# Reading a nanobody interface, replacement by replacement

The starting design is a nanobody (VHH) modelled against a Mesorhizobium protein containing a chromosomal replication initiator DnaA C-terminal domain.

Starting nanobody: QVQLQESGGGLVQAGSSLRLACAATGSSFKFNYMGWYRQAPGKQRGMVAIITRKGLPFYADSVKGRFTISRDNAKNTVYLQMNSLKPEDTATYYCHAINYGDRGPTFPSDAYWGQGTQVTVSS

Target: MKRVAEKSRPKRVATTLHAMIKQRGIPEWVRQIVRETCIEYGVPMVRVLGACRRAEVCLARYAAIYRVKHIRRRASAKKIGEWFGRDHTSVFFALARHAEITGRPSLTRYALVSCANPKRRPKPRKIR

Predicted complex (target, then binder):
């Protein structure tokens, strides 16, 4: 009698830093920015490029995204999102949040808008 | 020339409190972030708490409700009030500070680490 083994989608594919960089086509100059930011924040690069939601990792990710946009202003939020494994709305959030927290200039026309649910974080909205 | 000097560590029993302080010397600028990381033997260094120039705090989940971070910008000093200490809080605690300056994000940031202060919590 076979042991019941569930065939499901791979849910635990180990995603290495190298595999993420290769799959997303992350340019060397972006990788360098992420590396330097990770050293500054004391966090692993694989977590910044991954899905980790720890506060210090998120802060590092926001800083890295901001630096990338600052260097390449014409890079779209969608393209930056592809490098960081995020959608464009998450990129706008990161840019606005980092600017707000650090007092640095806004790099987009989007600003954080509080939502009605106090448990949800602010959402980026286009401003004039 | 910037130095971060930690103080306030020690050996205490579980349930006790400690207050860490870290003063930054050799710098006239206010850091964008100041905070505390800790490292126990055999573990990676992890964030405990970070506070922004404007006083907005961020905490690791394991310390929320027990630890309070604060800063005094006039003295370039950050504090960590650690209440209800547990043996799991035993670690070397490192002060950390980051300044981005006005030079843009392609320059190395001014990130600084203290030498660490030991906190040991006995059961």
């Amino acid at each position: 009698m076979k042991r019941v083994a569930e065939k499901s989608r791979p849910k635990r594919v180990a995603t290495t830093l190298h595999a993420m960089i290769k799959q997303r086509g992350i340019p060397e100059w972006v990788r360098q920015i992420v590396r330097e930011t990770c050293i500054e924040y004391g966090v692993p690069m694989v977590r910044v490029l991954g899905a980790c939601r720890r506060a210090e990792v998120c802060l590092a990710r926001y800083a890295a995204i901001y630096r990338v946009k600052h260097i390449r202003r014409r890079a779209s939020a969608k393209k930056i999102g592809e490098w960081f494994g995020r959608d464009h709305t998450s990129v706008f959030f990161a840019l606005a949040r980092h600017a707000e927290i650090t007092g640095r200039p806004s790099l987009t026309r989007y600003a954080l808008v509080s939502c009605a649910n106090p448990k949800r974080r602010p959402k980026p909205r286009k401003i004039r | 020339q910037v130095q971060l000097q930690e103080s306030g560590g020690g050996l205490v029993q579980a349930g006790s409190s400690l207050r860490l302080a870290c003063a930054a010397t050799g710098s006239s600028f206010k850091f964008n972030y100041m905070g505390w990381y800790r490292q126990a033997p055999g573990k990676q260094r992890g964030m405990v708490a970070i506070i922004t120039r404007k006083g907005l705090p961020f905490y690791a989940d394991s310390v929320k409700g027990r630890f309070t971070i604060s800063r005094d910008n006039a003295k370039n000093t950050v504090y960590l009030q650690m209440n209800s200490l547990k043996p799991e809080d035993t670690a070397t605690y490192y002060c950390h500070a980051i300044n981005y300056g006005d030079r843009g994000p392609t320059f190395p940031s001014d990130a600084y680490w203290g030498q660490g202060t030991q906190v040991t919590v006995s059961s």

Numbering is sequential along each chain, with no antibody scheme. All structures and outcomes here come from computation, and none from experiment.

The nanobody sits across a mostly helical surface. Its Tyr33, Tyr37, Ile98 and Tyr100 gather around target Tyr41. CDR2 rests on target Leu59 and Ile101, framework Met47 meets target Glu56, and CDR3 reaches target Glu40, Arg67, His70 and Arg104.

Each design below alters the parent, meaning the best design so far. Replacements always refer to the binder.

## Design 1

Problem: In CDR3, His96 hydrogen-bonds to the backbone of target Glu40, and Ser109 grazes target Glu40 and Arg67. What does H96E/S109N do?

Solution: It ranks worse, and no reliable pose emerges. An acid beside Glu40 may be repelled, although the two replacements cannot be separated.

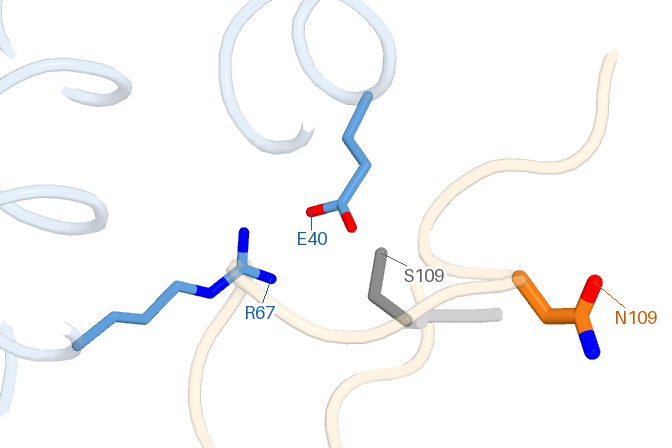
S109N overlaid on the parent's pose near target Glu40 and Arg67, with the old side chain gray, the new one orange and target residues blue. These views use one predicted model apiece and draw its polar contacts as dashes; the description keeps to bonds found in a majority of the models.

## Design 2

Problem: CDR3 Asn99 has no lasting target contact, and Pro108 only brushes target Glu40. How does N99Y/P108R fare?

Solution: This is a large predicted gain and becomes the parent. Arg108 packs against target Arg67 despite their like charges, while Tyr99 makes no steady contact. Binder Asp102 gains a salt bridge to target Arg104, and Phe107 takes over from Pro105 against target His70. The loop may settle better, but neither replacement can claim sole credit.

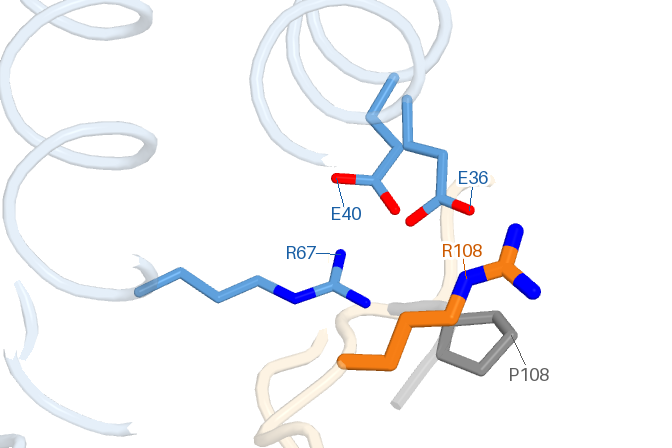
P108R with target Glu36, Glu40 and Arg67.

## Design 3

Problem: In CDR3, the Thr106 backbone hydrogen-bonds to target Arg67, and Ser109 bonds to target Glu40. What follows from T106D/S109G?

Solution: The pair is computed to be strongly unfavorable. Gly109 bonds to Glu40 through its backbone, but Asp106 merely skims target His70. The pose shifts, losing the Asp102 salt bridge, the Phe107 packing and a bond from binder Arg53 to the backbone of target Thr102. Losing the Arg67 anchor may unsettle the loop.

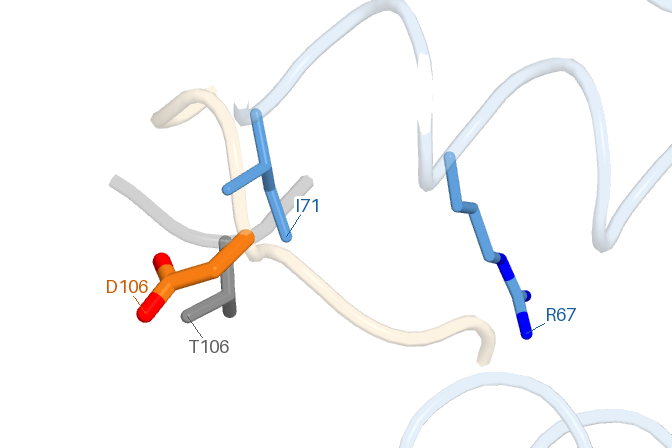
T106D with target Arg67 and Ile71.

## Design 4

Problem: CDR2 Phe58 lies against target Ala55 and Leu59, and CDR3 Ile98 against target Tyr41. Where does F58L/I98E rank?

Solution: It ranks far worse, with no dependable pose. Burying a charge against Tyr41 is plausibly costly, and leucine offers less surface than phenylalanine. Either could be responsible.

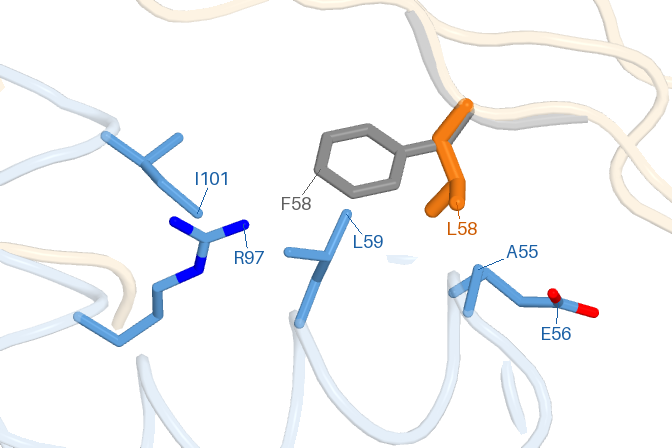
F58L overlaid on the parent's pose near target Ala55, Leu59 and Ile101.

## Design 5

Problem: CDR3 Phe107 packs against target His70. What is the effect of F107P?

Solution: A large predicted loss results. Pro107 still touches His70, so the contacts do not explain it. Proline may constrain the loop or cover the histidine less well.

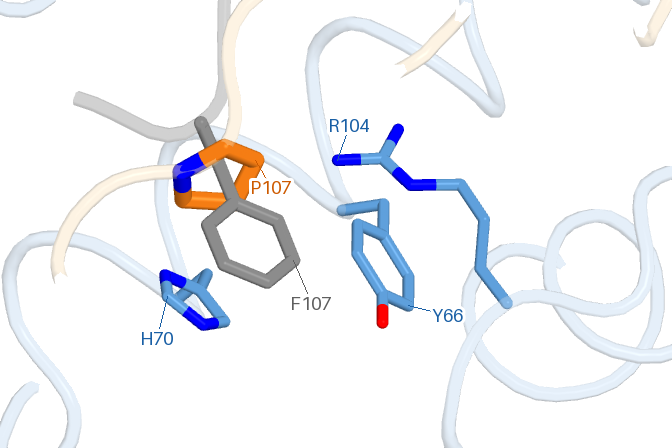
F107P with target Tyr66, His70 and Arg104.

## Design 6

Problem: CDR1 Tyr33 touches target Tyr41, Leu59 and Thr102, and CDR3 Arg108 lies along target Arg67. How does Y33W/R108Y compare?

Solution: It is predicted to be very harmful. Trp33 hydrogen-bonds to Tyr41 but loses the packing, and Tyr108 hardly reaches target Arg104. Despite new bonds from CDR3 to target Arg67 and His70, the Asp102 salt bridge disappears. The new rings may fit poorly, and removing the like-charge pairing brings no net benefit here.

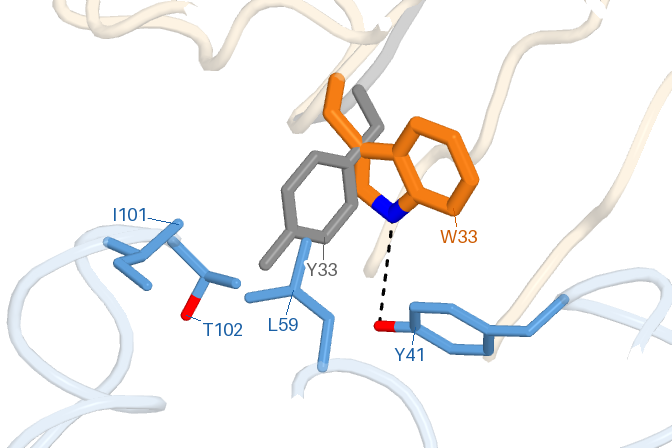
Y33W with target Tyr41, Leu59, Ile101 and Thr102.

## Design 7

Problem: CDR2 Leu56 lightly brushes target Arg97 and Ile101. What does L56I do?

Solution: The swap is predicted to be harmless, ranking about level, and the parent stays. Ile56 makes no steady contact, which suggests that the original touch contributes little.

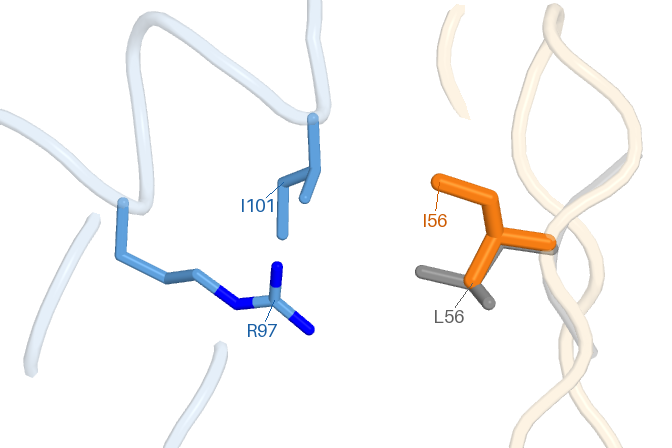
L56I with target Arg97 and Ile101.

## Design 8

Problem: CDR1 Asn32 hydrogen-bonds to the backbone of target Thr102, while Leu56 grazes target Arg97 and Ile101. What comes of N32D/L56D?

Solution: The design ranks far worse. Asp32 forms a salt bridge with target Arg104, and Asp56 has no lasting partner. Binder Tyr100 gains contacts, but both Asn32's and Arg53's bonds to Thr102 go. Aspartate cannot donate a side-chain hydrogen bond as asparagine can, which may matter, though L56D could share the blame.

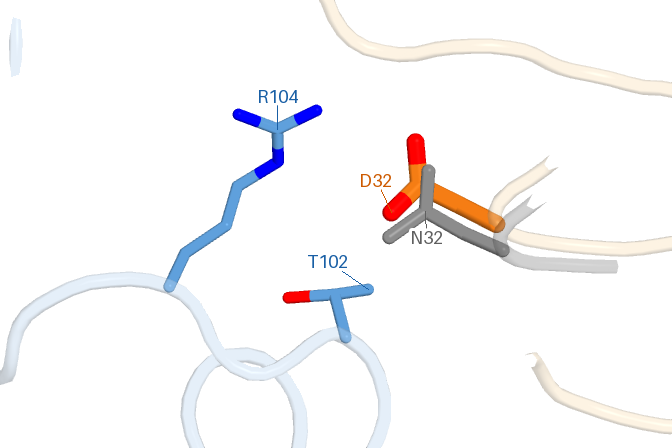
N32D with target Thr102 and Arg104.

## Design 9

Problem: Binder Arg108 packs beside target Arg67, another positive residue. How does R108D fare?

Solution: It is computed to be strongly unfavorable, and the pose becomes uncertain. Target Glu36 and Glu40 are also nearby, so a short acid probably meets repulsion while giving up arginine's reach.

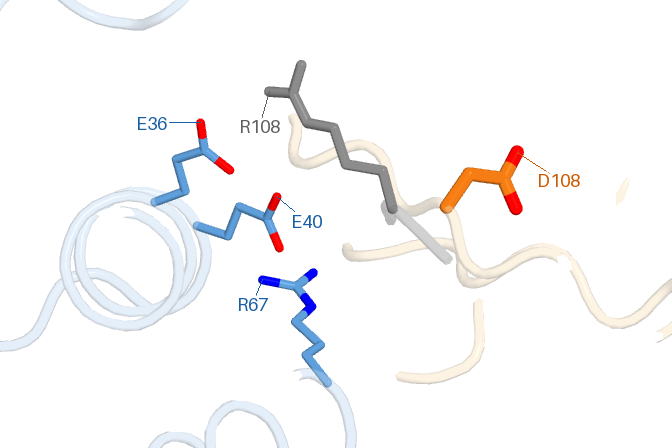
R108D with target Glu36, Glu40 and Arg67.

## Design 10

Problem: Binder Thr106 holds target Arg67 through a backbone hydrogen bond. What happens with T106L?

Solution: The result is a predicted loss. Leu106 packs on target His70 instead, and the Asp102 salt bridge and Arg53 bond vanish, as in design 3. The side chain seems to influence where the loop's backbone lies.

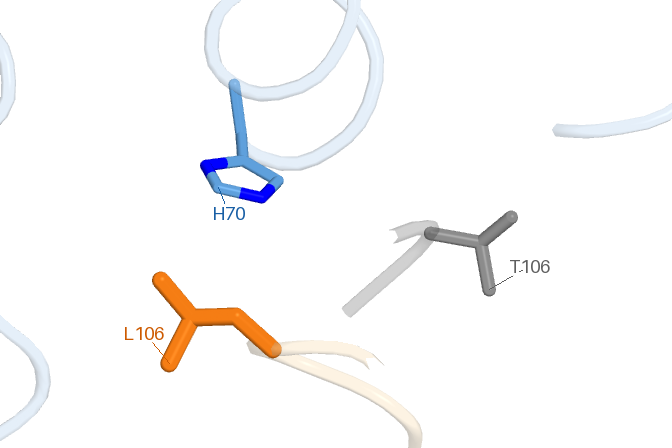
T106L with target His70.

## Design 11

Problem: Binder Tyr33 rests against target Tyr41, Leu59 and Thr102. What does Y33W do alone?

Solution: It ranks far worse. Trp33 hydrogen-bonds to Tyr41 and packs on target Leu59, Ile101 and Thr102, while binder Tyr100 gains packing on Tyr41. These contacts do not account for the drop, but the larger ring may crowd the site.

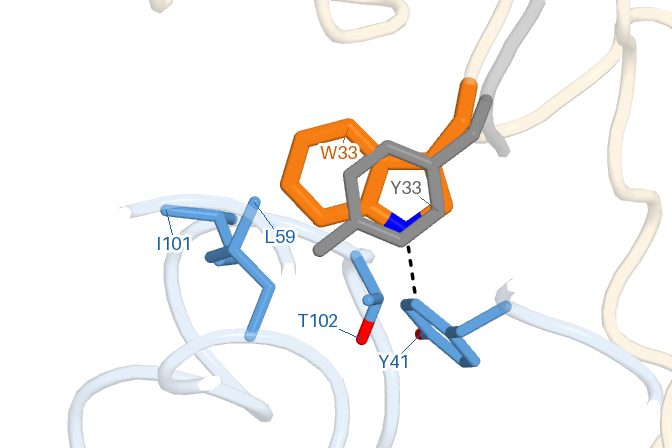
Y33W with target Tyr41, Leu59, Ile101 and Thr102.

## Design 12

Problem: Tyr33 has those same partners, and CDR3 Asp102 forms a salt bridge with target Arg104. Where does Y33W/D102R land?

Solution: This is a large predicted loss, without a trustworthy pose. Arg102 would put like charges where the bridge was, but Trp33 is already costly alone, so the reversal's share is unknown.

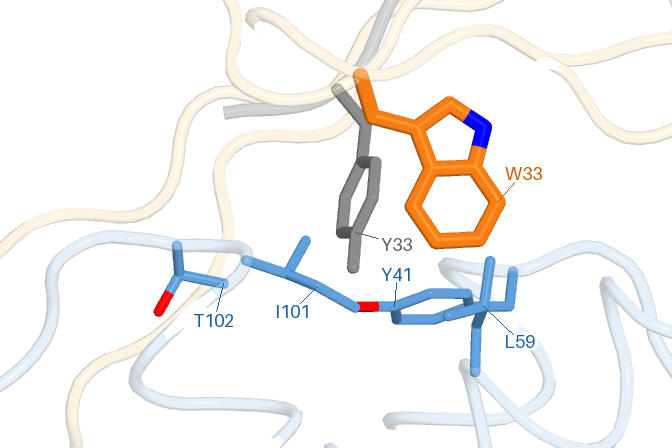
Y33W with target Tyr41, Leu59, Ile101 and Thr102.

## Design 13

Problem: Binder Ser109 hydrogen-bonds to target Glu40. What is the effect of S109G alone?

Solution: It is predicted to be helpful and becomes the parent. Gly109 bonds to Glu40 through its backbone, binder Arg108 now packs on target Glu36, and Ile50 meets target Glu56 and Leu59. Dropping the side chain may let the loop approach more closely. This also points to T106D as the likely trouble in design 3.

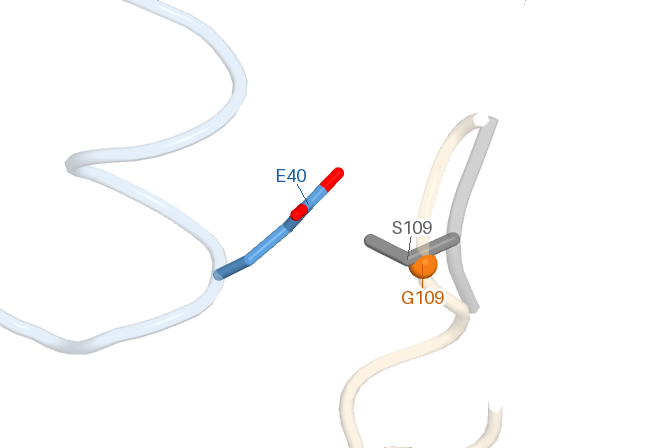
S109G with target Glu40.

## Design 14

Problem: The backbones of binder Thr106 and Gly109 bond to target Arg67 and Glu40, respectively. How does T106Y/G109A compare?

Solution: It ranks about the same, so the parent is kept. Both bonds survive, and Ala109 adds packing on Glu40. Binder Phe107 gains target Ile71 but loses target Tyr66 and its bond to Arg104. Preserving the backbone bonds may matter more than keeping these particular side chains.

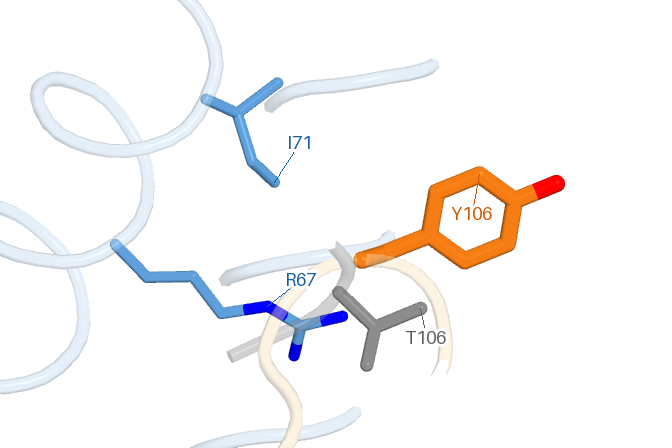
T106Y with target Arg67 and Ile71.

## Design 15

Problem: Binder Phe107 now packs on target Tyr66, His70 and Arg104, with a backbone bond to Arg104. What does F107P do in this parent?

Solution: It is computed to be highly unfavorable. Pro107 loses the packing, and the backbone bonds trade partners: Pro107 takes Arg67 and Thr106 takes Arg104. Binder Arg108 also loses its salt bridge to target Glu36. Both proline results suggest that phenylalanine helps position the loop.

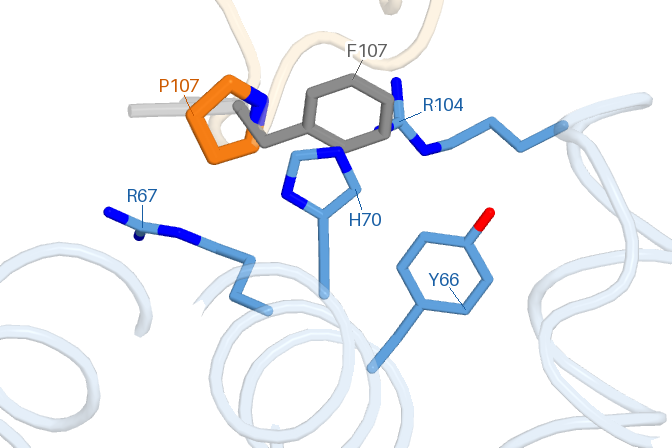
F107P with target Tyr66, Arg67, His70 and Arg104.

## Design 16

Problem: Binder Tyr33 touches target Tyr41, Leu59, Ile101 and Thr102, and CDR2 Thr52 touches Ile101. What follows from Y33L/T52S?

Solution: The pair ranks better and becomes the parent. Leu33 keeps Tyr41 and Thr102, and Ser52 keeps Ile101. Binder Tyr37 gains packing on Tyr41, while Phe58 trades target Ala55 for Ile101. Smaller side chains may let their neighbors settle in, though neither replacement is tested alone.

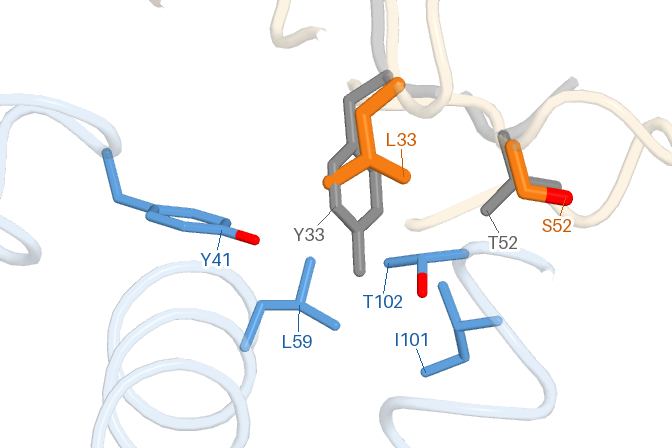
Y33L/T52S with target Tyr41, Leu59, Ile101 and Thr102.

## Design 17

Problem: Binder Phe58 covers target Leu59 and Ile101, and Asp102 pairs with target Arg104. How does F58R/D102Q fare?

Solution: A predicted loss follows. Arg58 keeps Ile101 and bridges to target Glu100, but leaves Leu59 and approaches positive target Arg97. Gln102 has no steady partner, and binder Leu33 and Tyr37 lose hold of target Tyr41. The new salt bridge apparently cannot repay these losses.

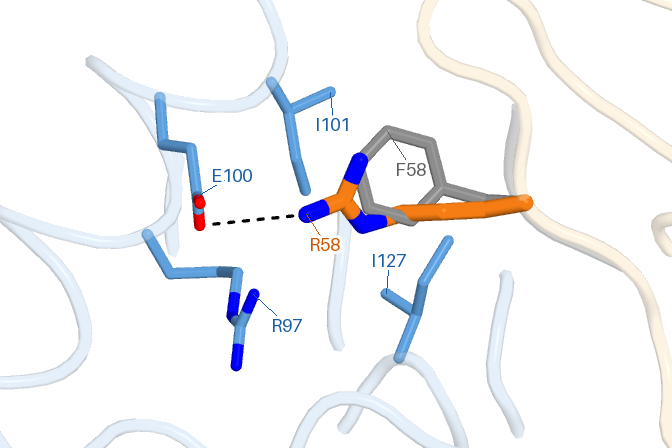
F58R with target Arg97, Glu100 and Ile101.

## Design 18

Problem: In CDR1, Asn32 bonds to the backbone of target Thr102, and Leu33 packs on target Tyr41 and Thr102. What does N32L/L33E do?

Solution: It is predicted to be very harmful, leaving no credible pose. Leucine's side chain cannot make the hydrogen bond, and glutamate brings charge to a largely nonpolar patch. Either may be the cause.

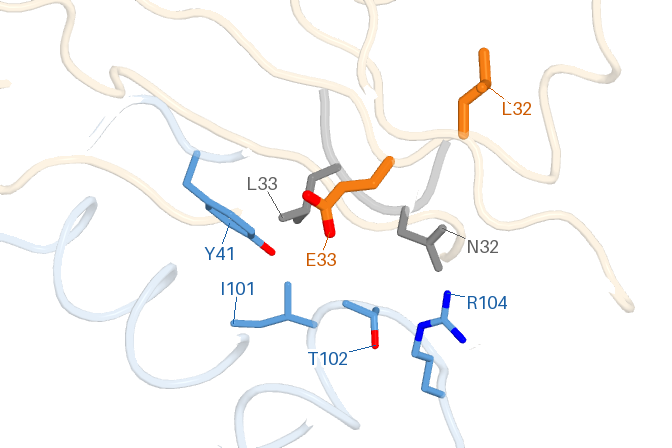
N32L/L33E with target Tyr41, Ile101, Thr102 and Arg104.

## What this target wants

Design 16 is the overall best, carrying Y33L/T52S/N99Y/P108R/S109G. It ranks far better than the start, and its interface is predicted with confidence.

Final nanobody: QVQLQESGGGLVQAGSSLRLACAATGSSFKFNLMGWYRQAPGKQRGMVAIISRKGLPFYADSVKGRFTISRDNAKNTVYLQMNSLKPEDTATYYCHAIYYGDRGPTFRGDAYWGQGTQVTVSS

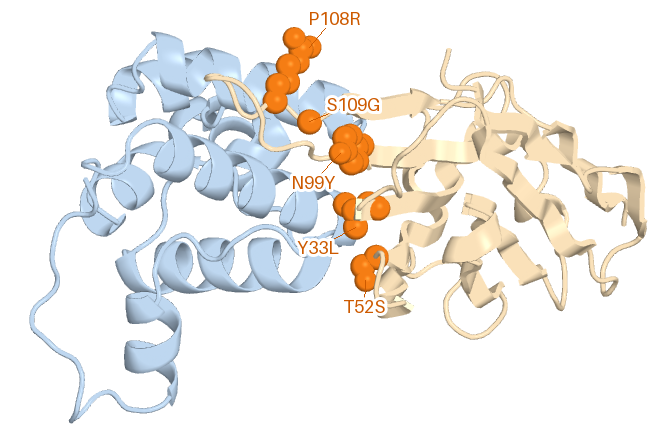
The final complex, with the target pale blue, the binder pale orange and side chains that differ from the start as orange spheres.

The predictions favor nonpolar packing around target Tyr41, Leu59 and Ile101, supplied by binder Leu33, Tyr37, Ile50, Phe58 and Ile98. Leucine at 33, together with serine at 52, suits this patch, whereas tryptophan at 33 does not. Asn32 and His96 provide hydrogen bonds to the target backbone, and Tyr100 bonds to target Tyr41.

Further along CDR3, they favor an acid at 102 facing target Arg104, phenylalanine at 107 against target His70 and Ile71, and a long, positive arginine at 108 reaching target Glu36. Position 109 does well as glycine, and the backbones of 106 and 109 should stay bonded to target Arg67 and Glu40.

They argue against proline at 107, aspartate at 108, and leucine or probably aspartate at 106. Charges at 33, 58 or 98 and acids at 32 or 96 also look risky, although these appear only in paired replacements. A new salt bridge or extra packing is not enough for a predicted gain when established contacts are lost.